How can a binder cover a surface where hydrophobic side chains lie among both acids and bases, without burying a charge that has no partner? This is the problem posed by a site on a polymerase beta nucleotidyltransferase domain-containing protein from unclassified Elusimicrobiota. The binder is a 122-residue nanobody.

Target sequence: MTNKEAEKWAIEEARRITRSILKGRDVRTWLFGSRAAGNARSFSDIDIALDAGAKPVTRELLVRLSCALEESNIPFRVDIVDIHNVSPAVRENIEKDGQLWTD

Starting nanobody: QVQLQESGGGLVQAGGSLRLSCAKSGRTVTIRAMGWFRQAPGKEREFVAAISLSYGSTNYADSVKGRFTILRDKGMNTAYLQMNSLEPEDTAVYYCAADRIHDVNSDEYEFWGQGTQVTVSS

The two are predicted to dock like this:
Amino acid sequence: MTNKEAEKWAIEEARRITRSILKGRDVRTWLFGSRAAGNARSFSDIDIALDAGAKPVTRELLVRLSCALEESNIPFRVDIVDIHNVSPAVRENIEKDGQLWTD
Amino acid sequence: QVQLQESGGGLVQAGGSLRLSCAKSGRTVTIRAMGWFRQAPGKEREFVAAISLSYGSTNYADSVKGRFTILRDKGMNTAYLQMNSLEPEDTAVYYCAADRIHDVNSDEYEFWGQGTQVTVSS
Repeated sequence: MTNKEAEKWAIEEARRITRSILKGRDVRTWLFGSRAAGNARSFSDIDIALDAGAKPVTRELLVRLSCALEESNIPFRVDIVDIHNVSPAVRENIEKDGQLWTD
Repeated sequence: QVQLQESGGGLVQAGGSLRLSCAKSGRTVTIRAMGWFRQAPGKEREFVAAISLSYGSTNYADSVKGRFTILRDKGMNTAYLQMNSLEPEDTAVYYCAADRIHDVNSDEYEFWGQGTQVTVSS
């Protein structure tokens, strides 16, 4: 498996795990950061943002997602954050370069 | 098991400064946020400051804004609390906390230190 194939698999696996846990919930999911912008390095993090509308998702849901991603076979660090808990600079990055994940 | 060790507490005169440090050690659980809480005698523990280790986002209690600064090192294993313009009302045991979630607005941290005493005399 090439480095590019491993990266593609890792992003798809992160998407699969995230969307599976969020199934049936009205929560939008974005890939953002260097991997969404196309300037990732070989060990760059996978950055995921959640948007449930007016209020952040529960802590329980964030812990469940973080644990599932950390316990997976994904060989990169995965950071997941609620859009209500980010700085304006991070929010701008999501708006500029974010890739919406769908089911 | 994640372990947190605070240092830098002590006795200081009003108007003075202290810097607290919190170092993470132990098991390799990924920590995404670190924060400081404090508890004065007879009072409930209250939030002071938090920082996202990956994104650098910060949050501060209103009572400390402009006086306290939370900082992180590049290794993401240490957080600092620079405390300036200290007042007697800042006297408390200060606790470091760490969490696997990027949430600088939460008071529900998973890992806690033992605390370090800060005493501000008049």

All structures here, and all rises and falls in rank, are computed estimates rather than measurements. Each step mutates the parent sequence, meaning the best design so far. Numbering runs sequentially along each chain, not by an antibody scheme, and residues belong to the nanobody unless marked as the target's.

## Step 1: Y55I and S57R

Problem: What follows when Y55I and S57R bring a branched side chain and a positive charge into CDR2?

Solution: The variant ranks far lower and is dropped. In the parent sequence, Y55 lies against target F32 and V81 and hydrogen-bonds to target D47, while S57 grazes target V86 and S87. The mutant has no reliable predicted placement, and either mutation could be responsible.

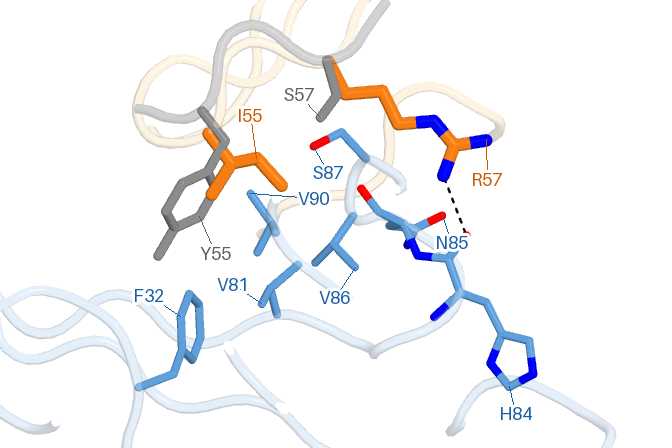
Y55I and S57R near target F32, V81, V86 and S87, with old side chains gray, new ones orange and target residues blue. Here and below, any dashes link polar atoms that lie close in one sampled model; the text counts only contacts that most of the models share.

## Step 2: R100A and Y109N

Problem: How does the design respond to shrinking two CDR3 side chains with R100A and Y109N?

Solution: The predicted effect is strongly negative, so the parent sequence stays. R100 only brushes target S66 and C67, and Y109 has no lasting target contact, yet the modelled complex becomes uncertain. These sparse contacts do not explain the drop.

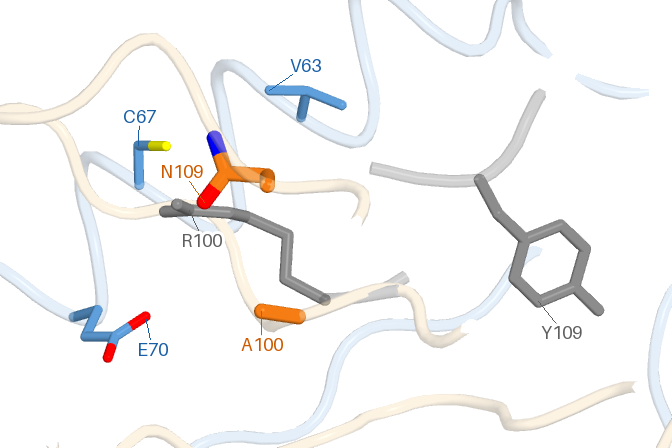
R100A and Y109N, overlaid on the parent's pose, with target V63, C67 and E70.

## Step 3: Y55E and D103E

Problem: What does placing glutamate in both CDR2 and CDR3, through Y55E and D103E, do?

Solution: This pair ranks far lower and is discarded. Y55E puts an acid where a ring covers target F32 and V81, close to the acidic target D47. D103E lengthens a side chain that hydrogen-bonds to target N85. Charge repulsion is plausible, but no dependable structure emerges to show it.

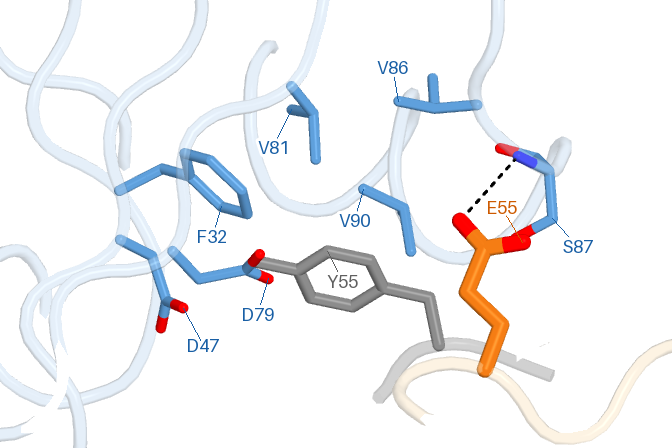
Y55E among target F32, D47, D79 and V81.

## Step 4: S57E and E110Q

Problem: S57E adds an acid to CDR2, and E110Q removes one from CDR3. Where does the variant rank?

Solution: It ranks far higher and becomes the parent sequence. Where serine hardly reaches, E57 rests against the target loop at V86 and S87, hydrogen-bonding to the latter's backbone and side chain. Position 110 only skims target R59, before and after.

CDR1 also engages more: T30 meets target E70, the I31 backbone hydrogen-bonds to target R77, and R32 to target S66, though N105 loses its bond to target N85. Glutamate's reach looks like the main cause, but neither mutation is tested alone.

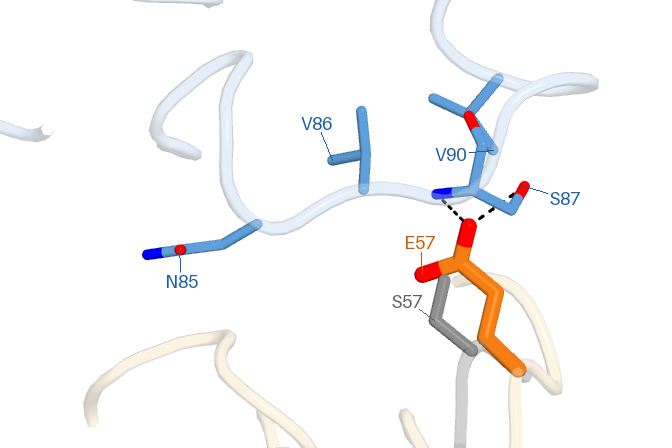
S57E beside target N85, V86, S87 and V90.

## Step 5: E57N and R100L

Problem: What is the effect of removing a charge from both CDR2 and CDR3 with E57N and R100L?

Solution: The predicted effect is negative, and neither is kept. N57 stays against the loop but exchanges the bonds to target S87 for one to the backbone of target N85. R100, which by now lies on target C67 and forms a salt bridge with target E70, gives way to a leucine that scarcely meets that helix. R32 pairs with target E70 instead, while losing its bond to target S66.

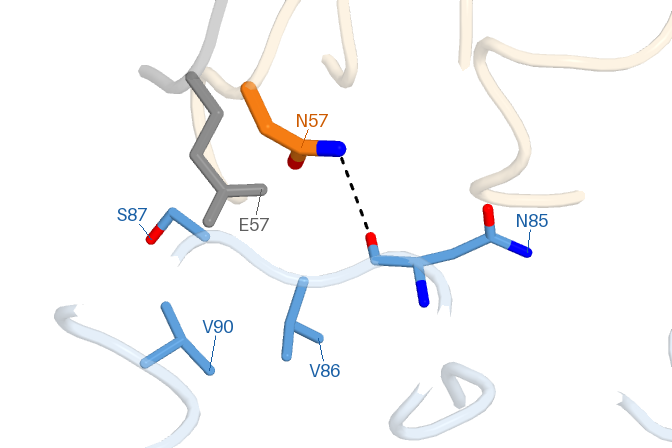
E57N beside target N85, V86 and S87.

## Step 6: E57N and R100P

Problem: What if E57N is paired with R100P?

Solution: The design ranks far lower and is set aside. It replaces the side chains that bond to target S87 and E70, and cannot be placed with confidence. Only position 100 differs from step 5, so proline costs more than leucine here, perhaps by constraining the CDR3 backbone.

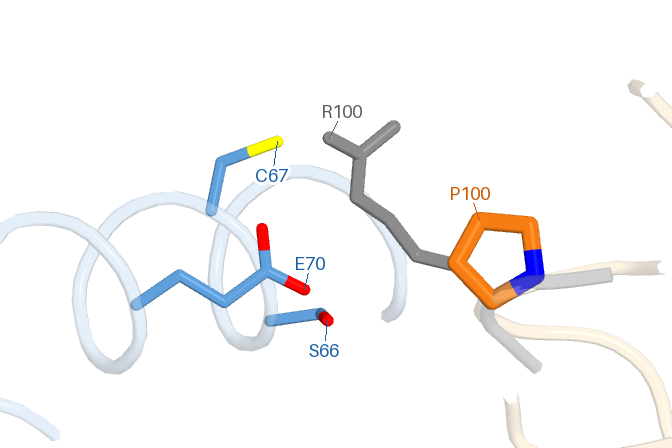
R100P, overlaid on the parent's pose, with target S66, C67 and E70.

## Step 7: D99E

Problem: D99E keeps a CDR3 charge and adds one methylene group. Does the rank move?

Solution: Yes, it falls far lower, so aspartate stays. Either acid forms a salt bridge with target R59, but with glutamate the nanobody shifts, and the CDR1 contacts gained in step 4 disappear. The longer side chain may keep its partner only by displacing the rest of the interface.

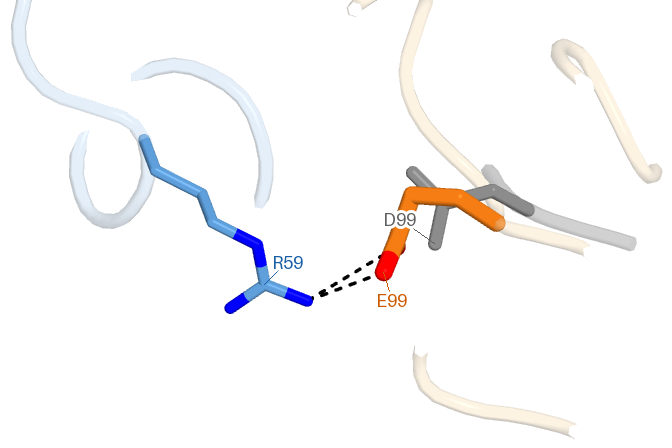
D99E next to target R59.

## Step 8: I31W

Problem: How does a large aromatic side chain fare in CDR1, as I31W?

Solution: Its predicted effect is strongly negative, and I31 is retained. The I31 backbone hydrogen-bonds to target R77, whereas W31 makes only glancing contact. T30 also loses its contacts with target E70, and R32 its bond to target S66, suggesting that the bulk disturbs the whole loop.

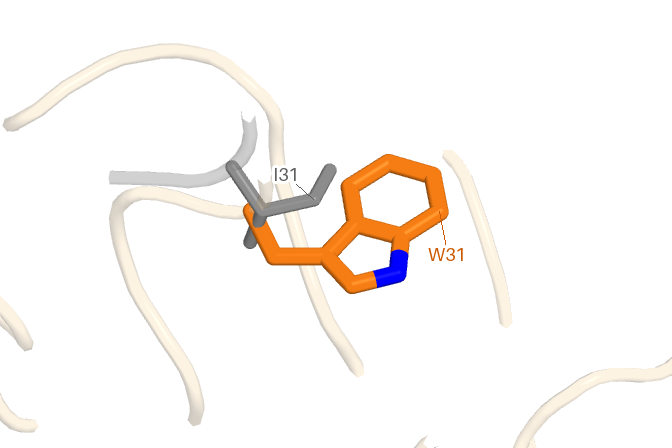
I31W, with no target residue near enough to be drawn.

## Step 9: Y55F

Problem: What happens when Y55F removes the hydroxyl from this CDR2 ring?

Solution: The design ranks higher, and F55 joins the parent sequence. The ring still sits against target F32, D47, V81 and V90, without the hydrogen bond to target D47. S54 gains packing on target D79, while R32 loses its salt bridge there and framework M76 leaves target R77. In this largely hydrophobic patch, the hydroxyl's bond may not repay the cost of shedding water.

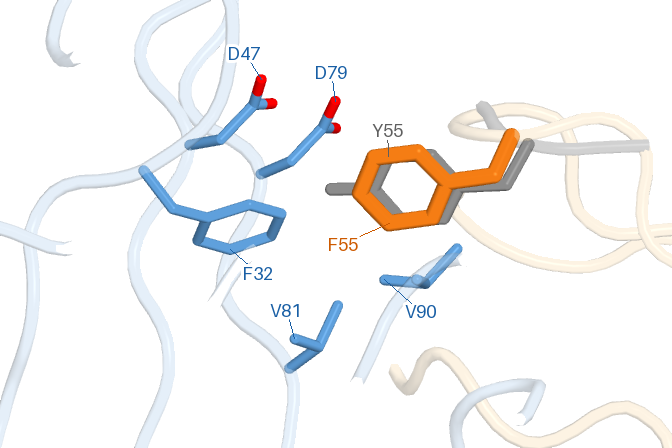
Y55F among target F32, D47, V81 and V90.

## Step 10: S54I and R100S

Problem: S54I adds hydrophobic bulk to CDR2, and R100S shortens a CDR3 side chain. What results?

Solution: A far lower rank results, leaving the parent sequence unchanged. Isoleucine cannot reproduce the hydrogen bonds from S54 to target R77 and D79, nor serine the salt bridge from R100 to target E70. The predicted arrangement is unreliable, and either loss could account for it.

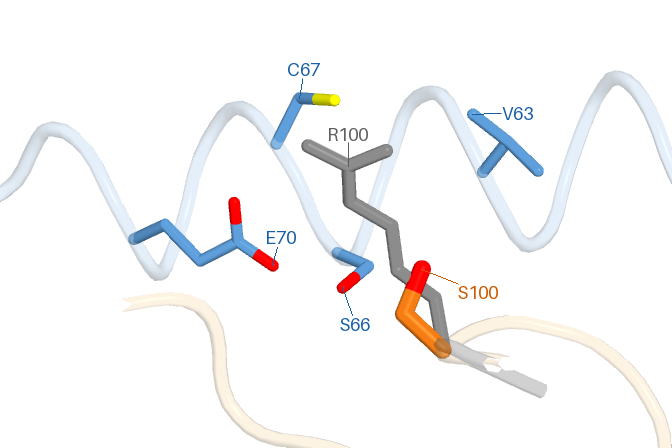
R100S, overlaid on the parent's pose, with target S66, C67 and E70.

## Step 11: D99E

Problem: With F55 now in place, how does D99E in CDR3 fare?

Solution: The predicted effect is again strongly negative, and the mutation is dropped. D99 pairs with target R59, but this time the glutamate variant finds no convincing position on the target. Side-chain length evidently matters here even when charge is conserved.

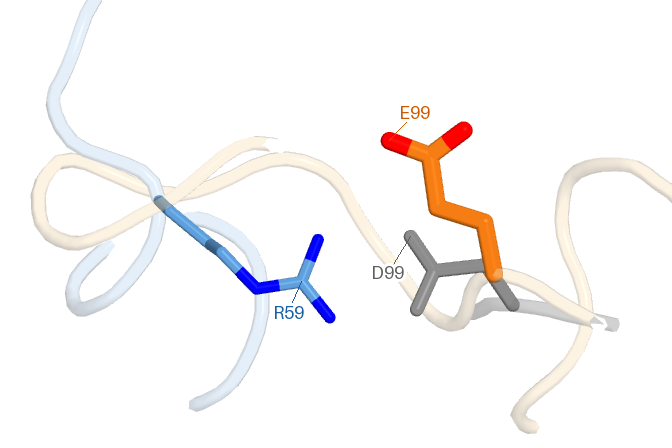
D99E, overlaid on the parent's pose, with target R59.

## Step 12: F55W and Q110Y

Problem: What comes of adding aromatic bulk with F55W in CDR2 and Q110Y in CDR3?

Solution: The variant ranks far lower and is not kept. W55 still covers target F32, D47 and V81 but trades target V90 for D79. Y110, like glutamine, hardly meets target R59. Despite some new contacts, CDR1 loses hydrogen bonds to target R77 and S66, so the larger ring may alter how the nanobody sits.

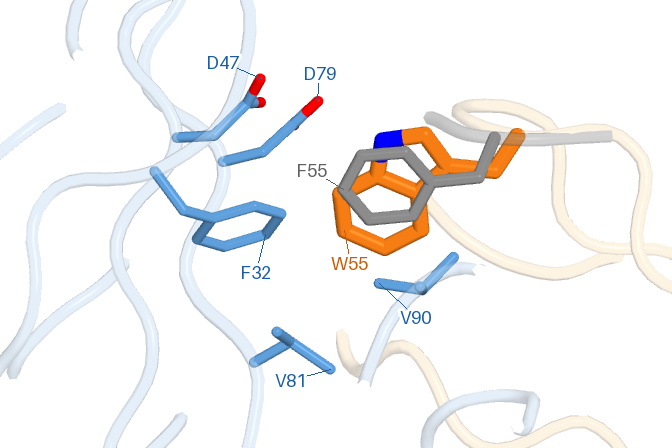
F55W among target F32, D47, D79, V81 and V90.

## Step 13: L53I and I101V

Problem: Do two conservative mutations, L53I in CDR2 and I101V in CDR3, change the ranking?

Solution: Their predicted effect is positive, and both enter the parent sequence. I53 rests on target R77, which leucine only grazes. V101 keeps target R59 and L62 but gives up target V63. R32 gains contact with target I80, while a few contacts lapse, including the H102 bond to the backbone of target N85. Branching near the backbone may help I53 fit along the arginine, though the credit cannot be divided.

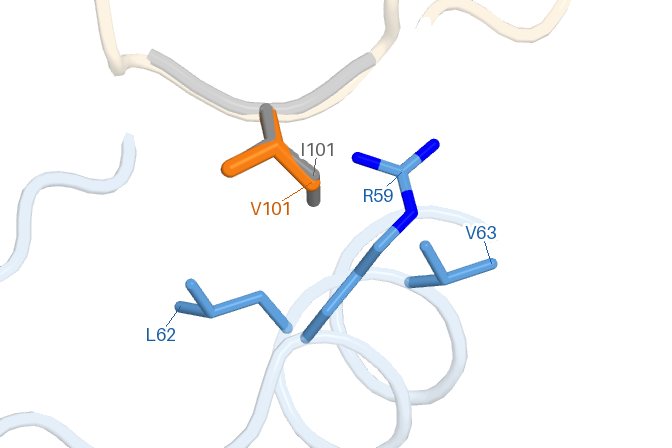
I101V against target R59, L62 and V63.

## Step 14: I53V and D103E

Problem: I53V shortens a CDR2 side chain while D103E lengthens one in CDR3. How does the pair rank?

Solution: It ranks far lower, and the parent sequence stands. I53 lies against target R77 and D103 against target N85, whereas the mutant yields no trustworthy complex. D103E also appears in step 3, which casts suspicion on it without isolating it.

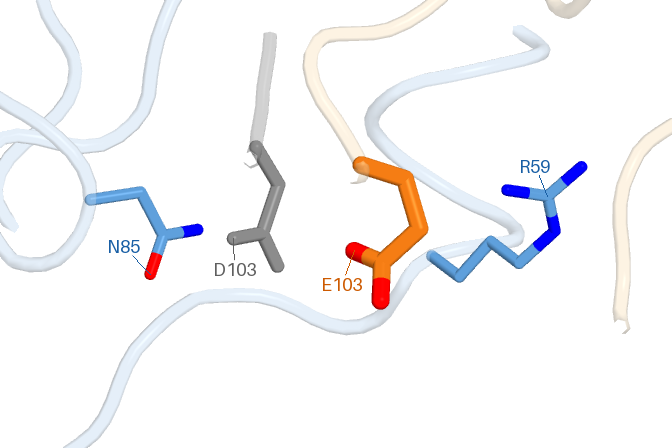
D103E near target R59 and N85.

## Step 15: F55W and D103S

Problem: What does F55W do alongside D103S, which makes a CDR3 side chain small and neutral?

Solution: Together they have a strongly negative predicted effect and are discarded. W55 adds target D47 to the ring's contacts with target F32 and V90, but S103 lets go of target N85. CDR1 also loses contacts with target E70, S66 and I80, which may outweigh the local gain.

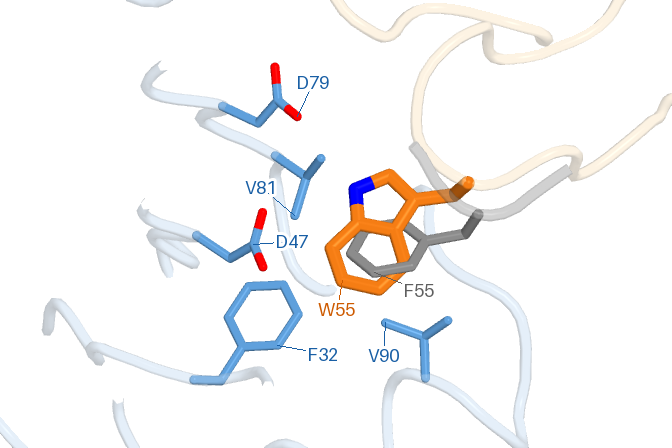
F55W with target F32, D47 and V90.

## Step 16: F55W and R100L

Problem: How does the design rank when F55W in CDR2 comes with R100L in CDR3?

Solution: It ranks far lower, so neither carries forward. W55 touches more of the target than F55, adding D47 and V81. L100 makes a backbone hydrogen bond to target S66 but lacks arginine's packing and its salt bridge with target E70, and I53 leaves target R77. A wider footprint for one ring does not ensure a better interface.

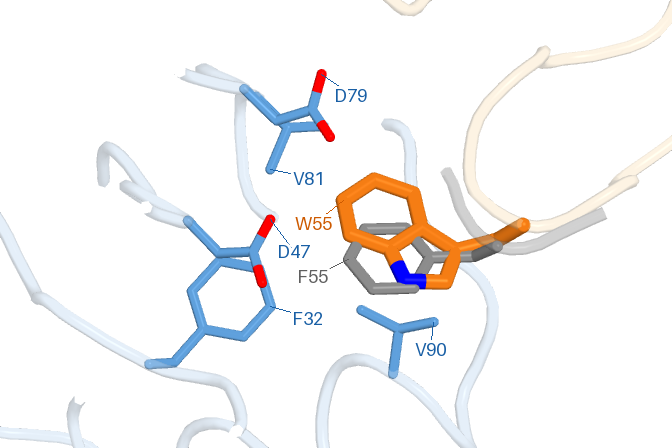
F55W with target F32, D47, V81 and V90.

## Step 17: T30I

Problem: T30I keeps a branched side chain in CDR1 but makes it nonpolar. What is the effect?

Solution: The predicted effect is negative, and threonine stays. Both residues lie against target E70 and R77 and bond to the former through the backbone, so the contacts do not explain the difference. A hydroxyl may simply suit these charged neighbours better.

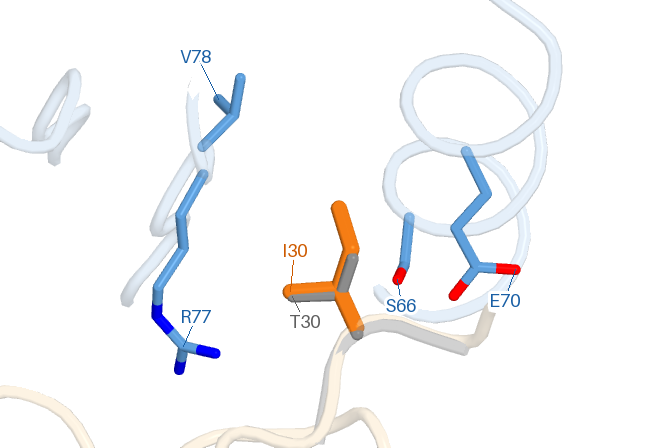
T30I near target S66, E70, R77 and V78.

## Step 18: D99E and S106N

Problem: Where does D99E rank when combined with another CDR3 mutation, S106N?

Solution: The combination ranks far lower and is dropped. In the parent sequence, D99 pairs with target R59 and S106 has no persistent target contact; the mutant's placement is uncertain. Steps 7 and 11 suggest that D99E is enough to explain this.

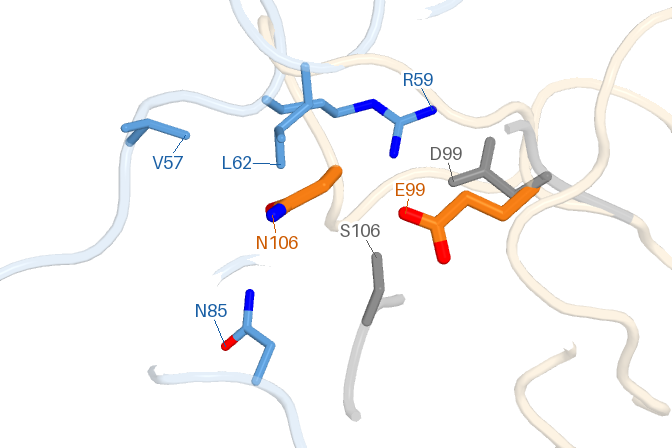
D99E and S106N, overlaid on the parent's pose, with target V57, R59, L62 and N85.

## What the predictions favor

The best design carries L53I, Y55F, S57E, I101V and E110Q. It ranks far higher than the start, and its interface is confidently predicted.

Final nanobody: QVQLQESGGGLVQAGGSLRLSCAKSGRTVTIRAMGWFRQAPGKEREFVAAISISFGETNYADSVKGRFTILRDKGMNTAYLQMNSLEPEDTAVYYCAADRVHDVNSDEYQFWGQGTQVTVSS

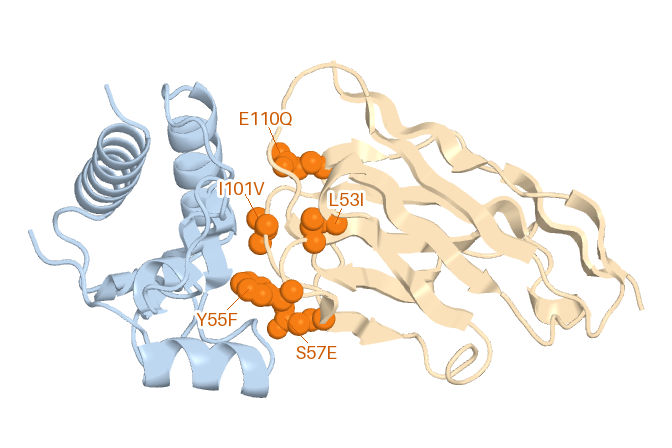
The final complex, with the target pale blue, the nanobody pale orange and side chains that differ from the start as orange spheres.

In CDR2, the predictions favor phenylalanine at 55 against target F32 and V90, the only improvement traced to a single mutation. Paired mutations point to glutamate at 57 for the target S87 loop, a small hydroxyl at 54 for target R77 and D79, and isoleucine at 53 against target R77.

In CDR3, the favored design matches the charges along the target helix: D99 and E108 pair with target R59, R100 pairs with target E70, and a compact hydrophobic residue at 101 meets target L62. H102 and D103 cover target V81 and N85. In CDR1, a polar T30, the I31 backbone and R32 engage target E70, R77 and S66.

The predictions disfavor glutamate at 99, tryptophan at 31 and isoleucine at 30, each tested alone. With less certainty, since the mutations come in pairs, they also disfavor replacing R100 or D103, and either enlarging or removing the ring at 55. Overall, they favor complementary charges of suitable length around modestly sized hydrophobic groups.